User: How does a small helical protein grip a surface of strands and loops where oily and aromatic side chains lie among charged ones? The target is a DUF4178 domain-containing protein from Chloroflexota, possibly just one domain of it.

Target sequence: MVTQADLDTVSGLVVSLVGKRVWNVRLGIGNFVTMEFGQQLTPDRFGQSYGEWYLWLCGCEWRIDQIDQVLIAGEDSRERLKAAVQILEGRTLLAVSLYSPAIDATFEFEGGLFLRLFAVDTVEIESWKLFTPEDKVLVVGPGSKWYYARSDIPRDET

Starting binder, 63 residues: RYFERIQKILAISDPEKVVEEIKKLEKEYPNNKEIQRFLKLVKKQLEKQGDSEELKELLKKLR

Structure prediction before any mutation:
């Protein structure tokens, strides 16, 4: 069960993103989308550099709306997804709204753009994740589950 | 670390390269439940991309 206290806690984690520009918006296989916020960190040992925050849409369904139009959704063709996900690039995040009971999220960007996430698994598959500069990860899903834990140590399930 | 490996895989759009990298990751961490869940998620996404013979063969390479 997701309580109001849970929503307040998760909201407190994501509110740090408000006012930041999103960058490095990428489409992976299927409908996977990742994006980054904040300063670009120094490269890791593999020569890759990431933002202070990075958001993973890897398990949820998602949709991008602009004002009163539906622009693109995660089940659209690969051709349409490749053309469309870049619309978010460089946009300032204006607000994040979270919804019980699954902690679905809506990210409002400048230009009237809304990225909406929907959980679609109740048992095993996570919905979305946010890696933070505290070396922690917020993990949302499956169902109403969530946690915020160290990202530099593997987390075992009990 | 395997989070860094997973993040690298998420940036890959070529299904054959994704399968190759996941098999390496599974071999390095054979009992990691988070990697096993990631494998299931990737398999599910590849199944959604279509029924091409290339994708069917790639899916046979996954557990």
């Amino acid at each position: 069960m997701v309580t109001q206290a849970d929503l307040d806690t998760v909201s407190g984690l994501v509110v740090s993103l408000v006012g930041k520009r999103v960058w490095n918006v990428r489409l992976g296989i299927g409908n996977f989308v990742t994006m980054e916020f904040g300063q670009q960190l120094t490269p890791d040992r593999f020569g890759q550099s990431y933002g202070e925050w990075y958001l993973w849409l890897c398990g949820c369904e998602w949709r991008i709306d602009q004002i009163d139009q539906v622009l693109i959704a995660g089940e659209d063709s690969r051709e349409r997804l490749k053309a469309a996900v870049q619309i978010l690039e460089g946009r300032t995040l204006l607000a994040v709204s979270l919804y019980s009971p699954a902690i679905d999220a809506t990210f409002e960007f400048e230009g009237g753009l809304f990225l909406r996430l929907f959980a679609v698994d109740t048992v095993e598959i996570e919905s979305w994740k946010l890696f933070t500069p505290e070396d922690k990860v917020l993990v949302v899903g499956p169902g109403s589950k969530w946690y915020y834990a160290r990202s530099d140590i593997p987390r075992d399930e009990t | 670390r395997y989070f860094e490996r997973i993040q690298k895989i998420l940036a890959i759009s070529d299904p054959e390269k994704v399968v190759e990298e996941i098999k390496k990751l599974e071999k390095e961490y054979p009992n990691n439940k988070e990697i096993q869940r990631f494998l299931k998620l990737v398999k599910k996404q590849l199944e959604k991309q279509g029924d091409s013979e290339e994708l069917k063969e790639l899916l046979k390479k996954l557990r």

Model: It has to cover the oily patches without stranding polar groups away from water. Every structure and outcome here comes from computation rather than an assay. Each mutant is compared with the parent sequence, the best binder so far, and all changes are in the binder.

User: Predict the consequence of V42D for target engagement.

Model: Probably weaker engagement. V42, in helix 3, rests against target I29 and F32, and the mutant has no reliable modelled placement. Burying a carboxylate against those nonpolar residues is likely costly.

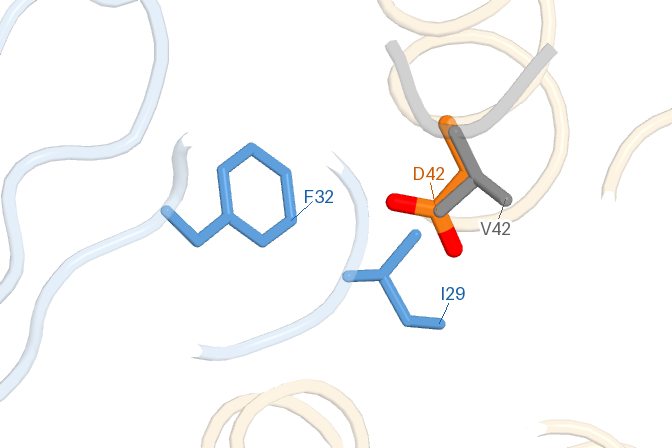
V42D beside target I29 and F32, with the old side chain gray, the new one orange and target residues blue. Throughout, dashed lines are the polar contacts of just the one model drawn; the discussion ignores those that don't recur across predictions.

User: Assess whether Q7L, L10S and V18P together damage binding.

Model: They don't; predicted binding is stable, and the parent sequence stays. In helix 1, L7 keeps target Y50 and Y54 and trades W56 for F131. S10 gives up target F32, T34 and C58 but hydrogen-bonds to Y54. P18, in helix 2, still meets target I29. Gains and losses may cancel.

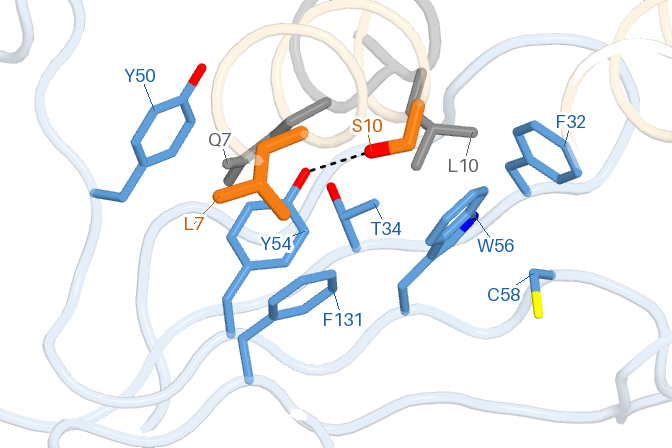
L10S and Q7L among target F32, Y50, Y54, W56 and F131.

User: If S13D, L41F and Q45R were made, would binding suffer?

Model: Yes, predicted binding would suffer. Loop residue S13 only grazes the target, but in helix 3, L41 nestles against target F32, C58, G59 and I125, and Q45 hydrogen-bonds to target N31. The mutant finds no dependable position, and no single change can be blamed.

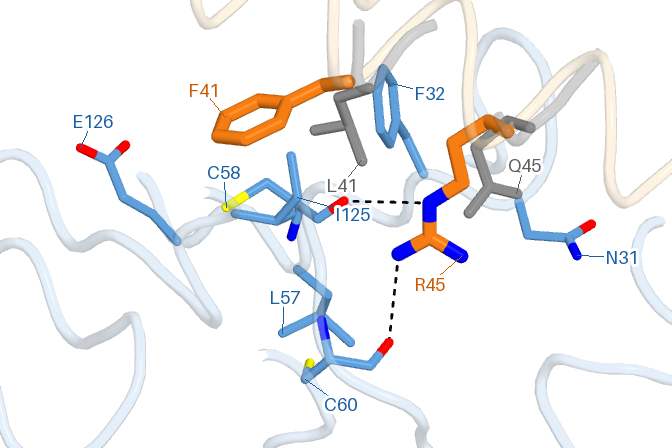
L41F and Q45R near target N31, F32, C58 and I125.

User: Does R37H leave the target bound more firmly than the parent sequence does?

Model: Yes, far more firmly in the prediction, so it is carried forward. R37, in helix 3, touches target E124 and forms a salt bridge with E157. H37 instead hydrogen-bonds to target E126, while binder F38 gains contact with target W56. The compact ring may let this helix seat better.

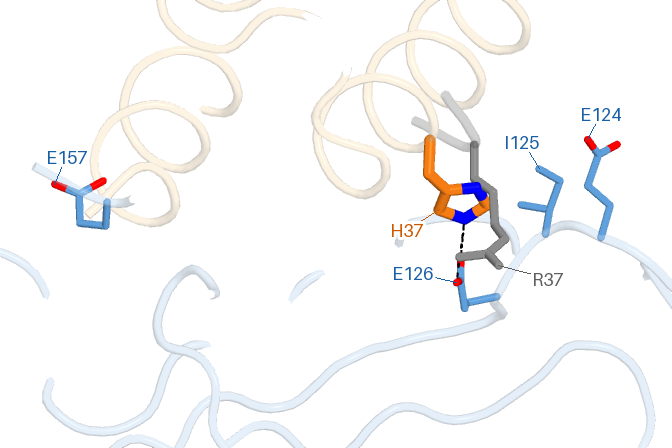
R37H with target E124, E126 and E157.

User: Predict what A11M does to engagement.

Model: Probably much weaker engagement. Both side chains touch target R26 from helix 1, while binder V42 loses target I29. The contacts don't explain so large a drop.

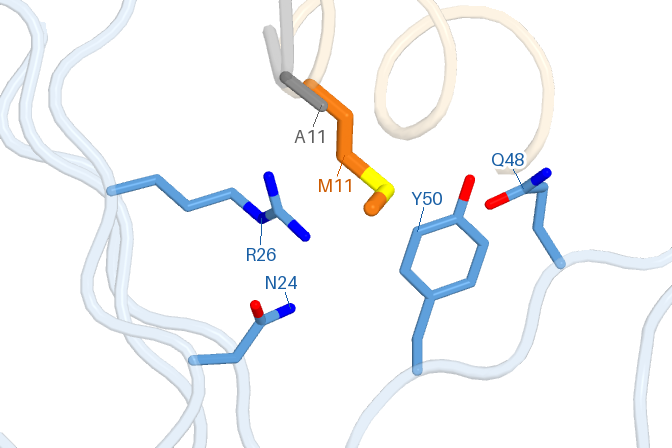
A11M near target R26, Q48 and Y50.

User: Assess whether K8E damages binding.

Model: It does; predicted binding suffers badly, with no trustworthy arrangement of the complex. K8, in helix 1, only brushes target Y50. Reversing its charge may be unfavorable near an acid-rich target, though no lost salt bridge accounts for it.

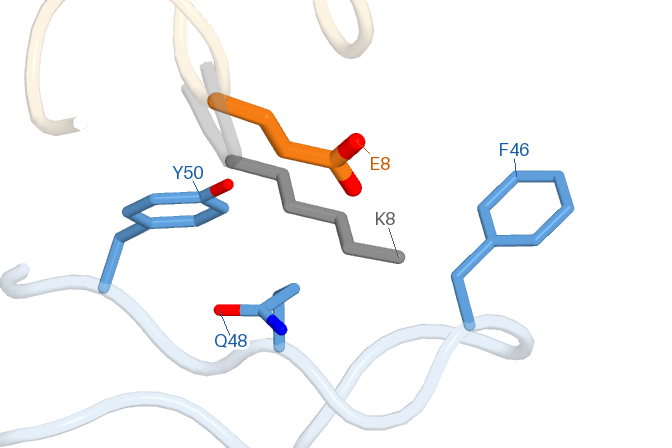
K8E near target F46, Q48 and Y50.

User: Would binding suffer with F38W?

Model: Yes, it is expected to suffer. Either ring lies against target W56 from helix 3. Contacts shift elsewhere, with binder R5 leaving target F46, so the bulkier indole may nudge the helices.

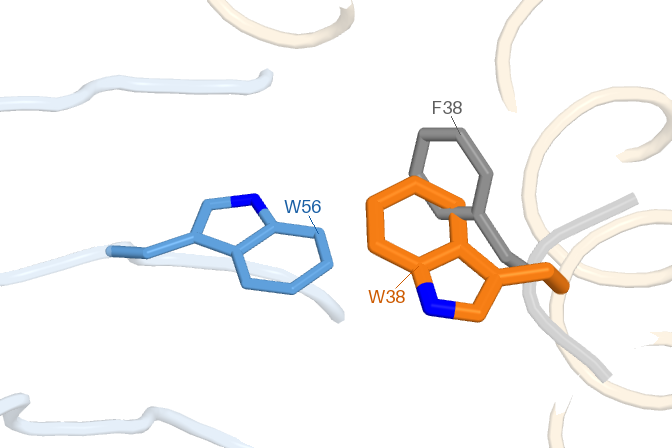
F38W against target W56.

User: Do F3E, E4F and F38H together hold the target more firmly?

Model: No, far less firmly in the model. In helix 1, E3 loses the ring contact with target F131, and F4 loses a salt bridge to target R45. H38 keeps target W56 and hydrogen-bonds to K129. Making two aromatic contact positions polar could be costly, but the effects can't be separated.

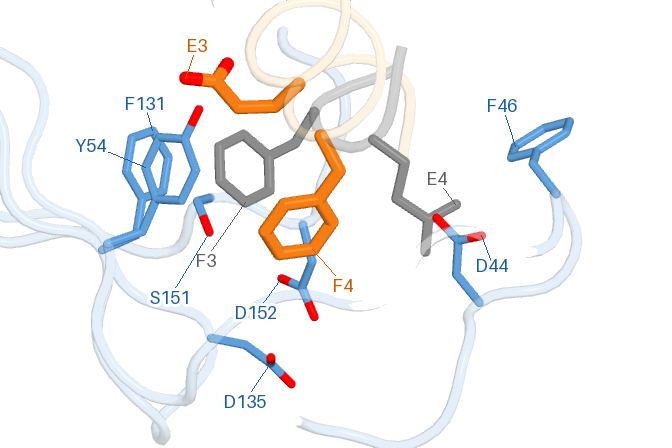
E4F and F3E near target D44, F46, F131 and S151.

User: What is the predicted consequence of I6K?

Model: Probably weaker engagement. I6, in helix 1, sits at the edge of target W56. Lysine brings its positive charge close to target K129, and repulsion plausibly contributes.

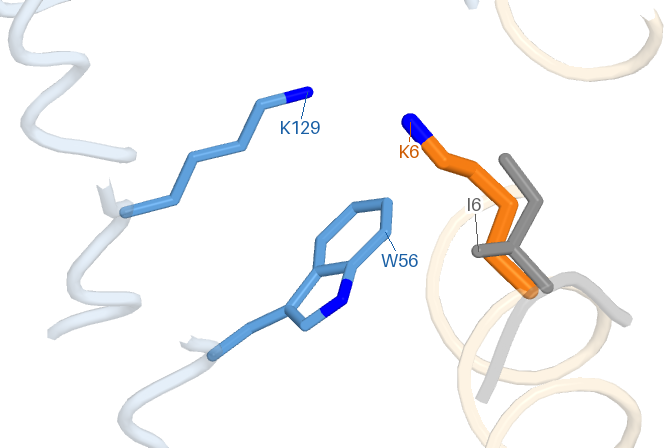
I6K with target W56 and K129.

User: Assess whether R1Q, Q7H and A11V together damage binding.

Model: They do; predicted binding suffers greatly. Position 1 still skims target R45, and V11 still meets target R26. H7 hydrogen-bonds to target Y50 but trades Y54 for W56. Binder H37 also loses target E126, which may matter, though the responsible change is unclear.

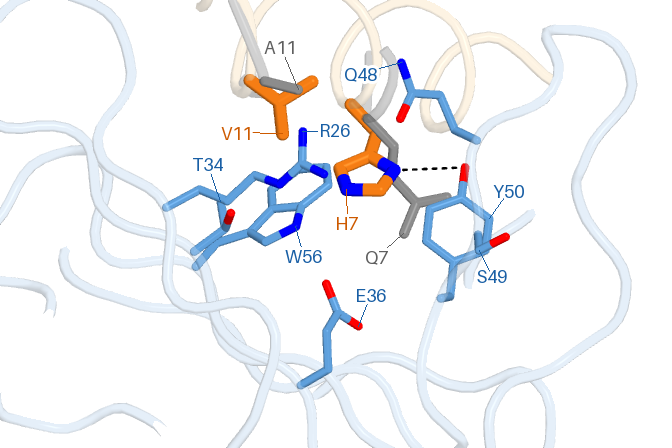
Q7H and A11V near target R26, Y50 and W56.

User: If Y29F were made, would binding suffer?

Model: Yes, heavily, according to the prediction. Neither ring at this loop position keeps a lasting contact with the target. Contacts along helix 1 rearrange, so the hydroxyl may support the binder's own shape, but the interface offers no direct explanation.

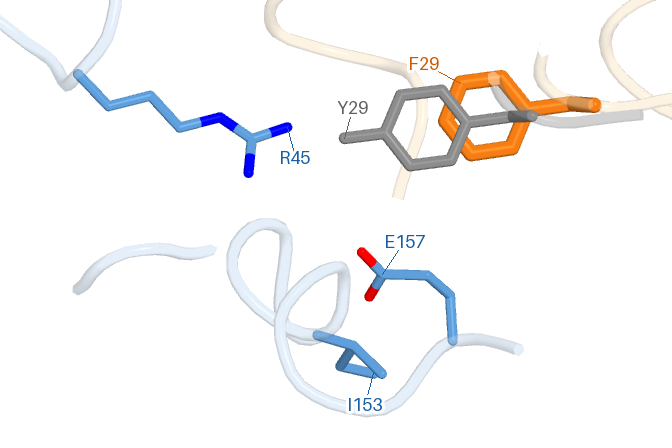
Y29F with target R45, I153 and E157.

User: Does L41F alone give a firmer hold?

Model: No, the modelled hold is far weaker, with no reliable placement. L41 now fits against target W56 and I125, where a rigid ring probably lacks room. That is consistent with the earlier mutant containing L41F.

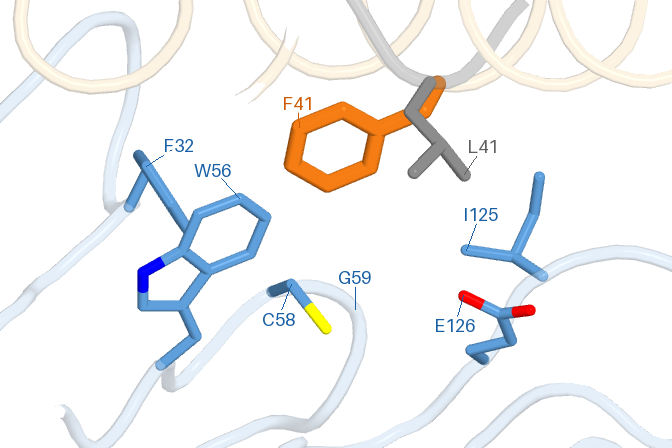
L41F among target F32, W56, C58 and I125.

User: Predict the effect of E34A.

Model: Probably much weaker engagement. E34, in helix 3, leans on target P154, and alanine makes no lasting contact. The longer side chain may help secure that target loop.

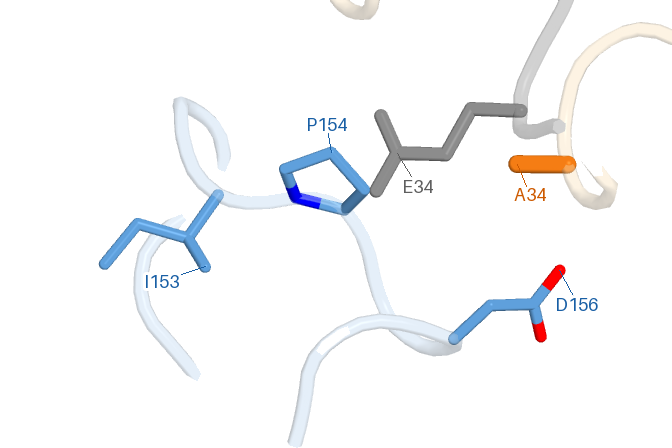
E34A near target I153, P154 and D156.

User: Assess whether I6L damages binding.

Model: It does; predicted binding suffers severely, and the complex has no dependable arrangement. The light touch of I6 on target W56 doesn't explain this. Since leucine and lysine both fare worse, isoleucine's branched shape may matter beyond charge.

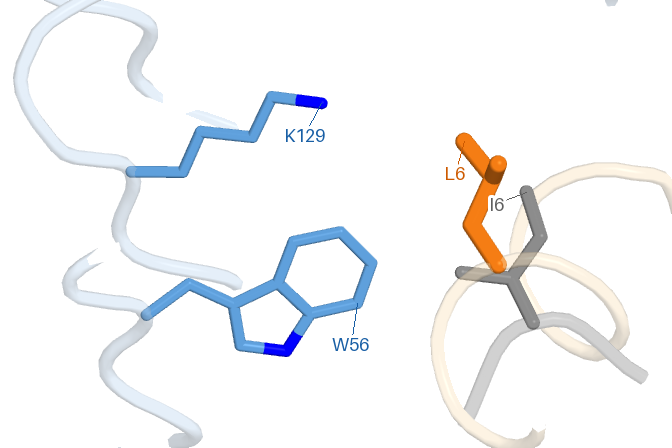
I6L with target W56 and K129.

User: Would F38Y make binding suffer?

Model: Yes, predicted binding would fall sharply. Tyrosine keeps target W56 and adds a hydrogen bond to K129, but binder L10 loses target F32 and T34. As with tryptophan, a larger, more polar ring may disturb the surrounding fit.

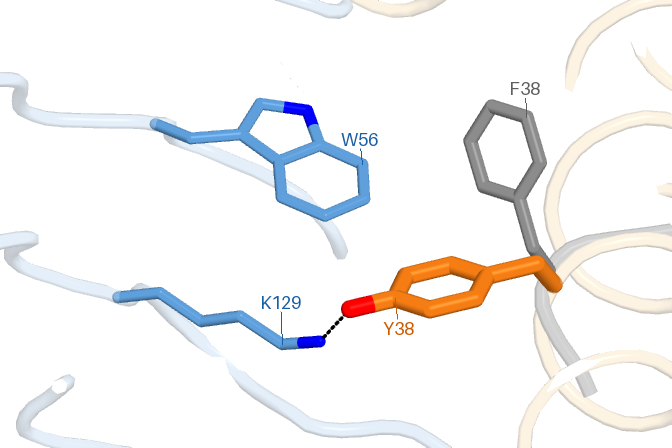
F38Y with target W56 and K129.

User: Is the target held more firmly with F3G, Q45L and L46I?

Model: No, far less firmly, as computed. G3 has no side chain to cover target F131, L45 cannot make glutamine's hydrogen bonds to target N31, and I46 draws back from target I29. Any of these losses could contribute.

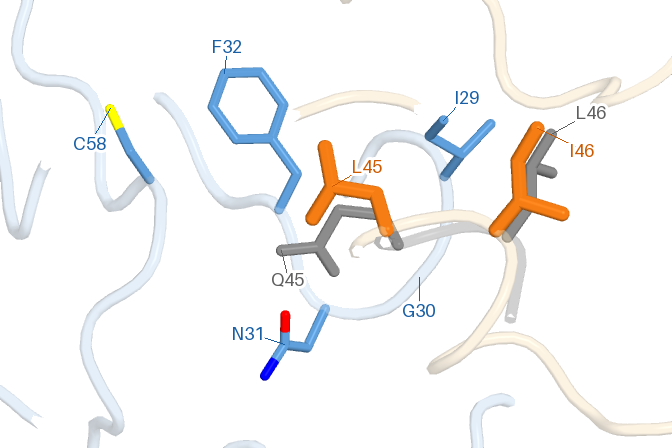
Q45L and L46I near target I29, G30, N31 and F32.

User: Predict the consequence of L10V.

Model: Probably stronger engagement, so it joins R37H in the parent sequence. L10 touches target F32, T34, Y54 and W56, and valine keeps just F32 and W56. Meanwhile binder I6 settles against target W56 and Q7 gains a backbone hydrogen bond with target Y54. A smaller nonpolar group may let helix 1 sit closer.

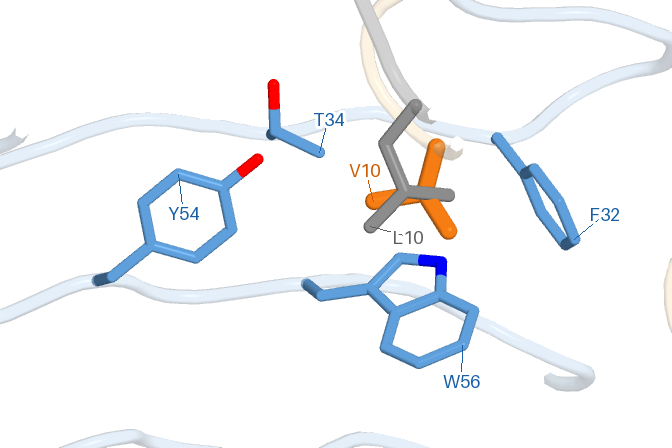
L10V among target F32, T34, Y54 and W56.

User: Assess whether R1S, F3Y and E4Y together damage binding.

Model: They don't; predicted binding improves, and all are carried forward. S1 and Y3 keep their predecessors' contacts, S1 with target D152 and Y3 with F131, S151 and D152. Where E4 only skims target Y50, Y4 lies against it and makes a backbone hydrogen bond. That is a plausible source of the gain, but no mutant isolates it.

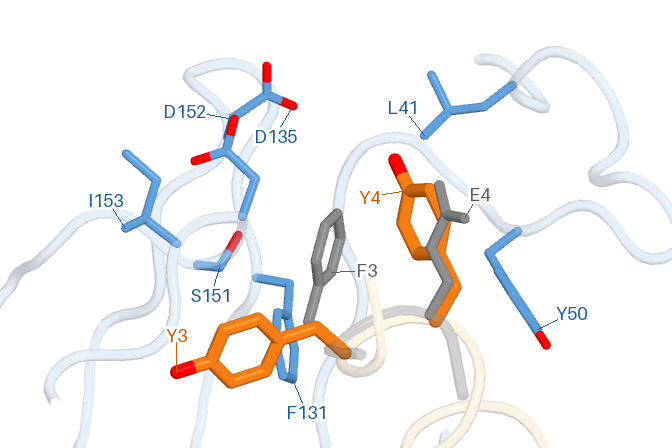
F3Y and E4Y near target Y50, F131, S151 and D152.

User: If A11M were made on this parent sequence, would binding suffer?

Model: No, predicted binding would hold steady, and A11 stays. Methionine keeps target R26 and also reaches T34, Y50 and Y54, without a net gain. Its earlier large penalty evidently depends on context, perhaps on the neighboring L10.

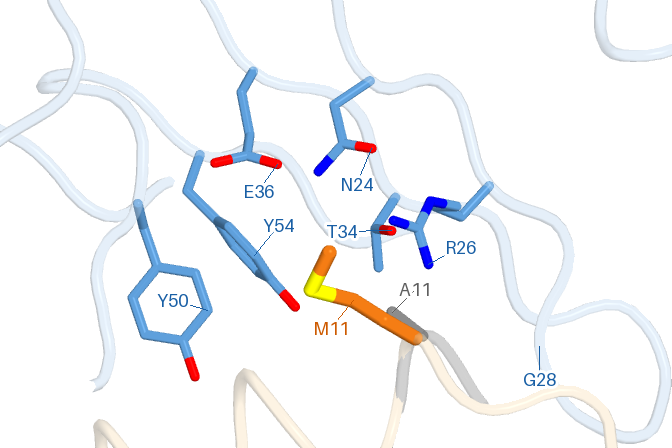
A11M near target R26, T34, Y50 and Y54.

User: Which design is best overall, and what does this target want?

Model: The best carries R1S, F3Y, E4Y, L10V and R37H. It is predicted to bind far better than the start, with a confidently modelled interface.

Final binder: SYYYRIQKIVAISDPEKVVEEIKKLEKEYPNNKEIQHFLKLVKKQLEKQGDSEELKELLKKLR

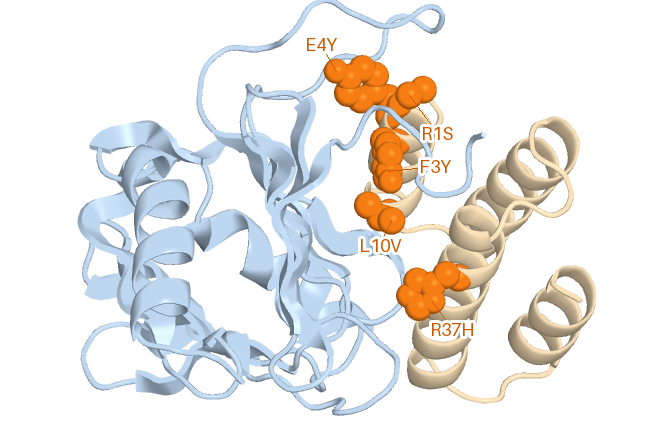
The whole final complex, with the target pale blue, the binder pale orange and side chains that differ from the start as orange spheres.

The predictions favor a closely fitted nonpolar center: binder I6, V10, F38 and L41 around target W56, with V10 also on target F32 and V42 on target I29. Aromatic rings at binder positions 3 and 4 cover target F131 and Y50, though their individual worth is unresolved.

Around that center, the predictions favor H37 bonding to target E126, E34 beside the target loop at P154 and R155, and keeping K8 and Y29. The best design also retains Q45 bonding to target N31, and salt bridges from K40 to target E124 and from K48 to target E61 and E75, none of them tested alone.

They disfavor acid at binder position 42 or 8, lysine or leucine at 6, and larger rings at 38 or 41. Extra contacts alone don't ensure better predicted binding; the fit of the neighboring side chains appears to matter more.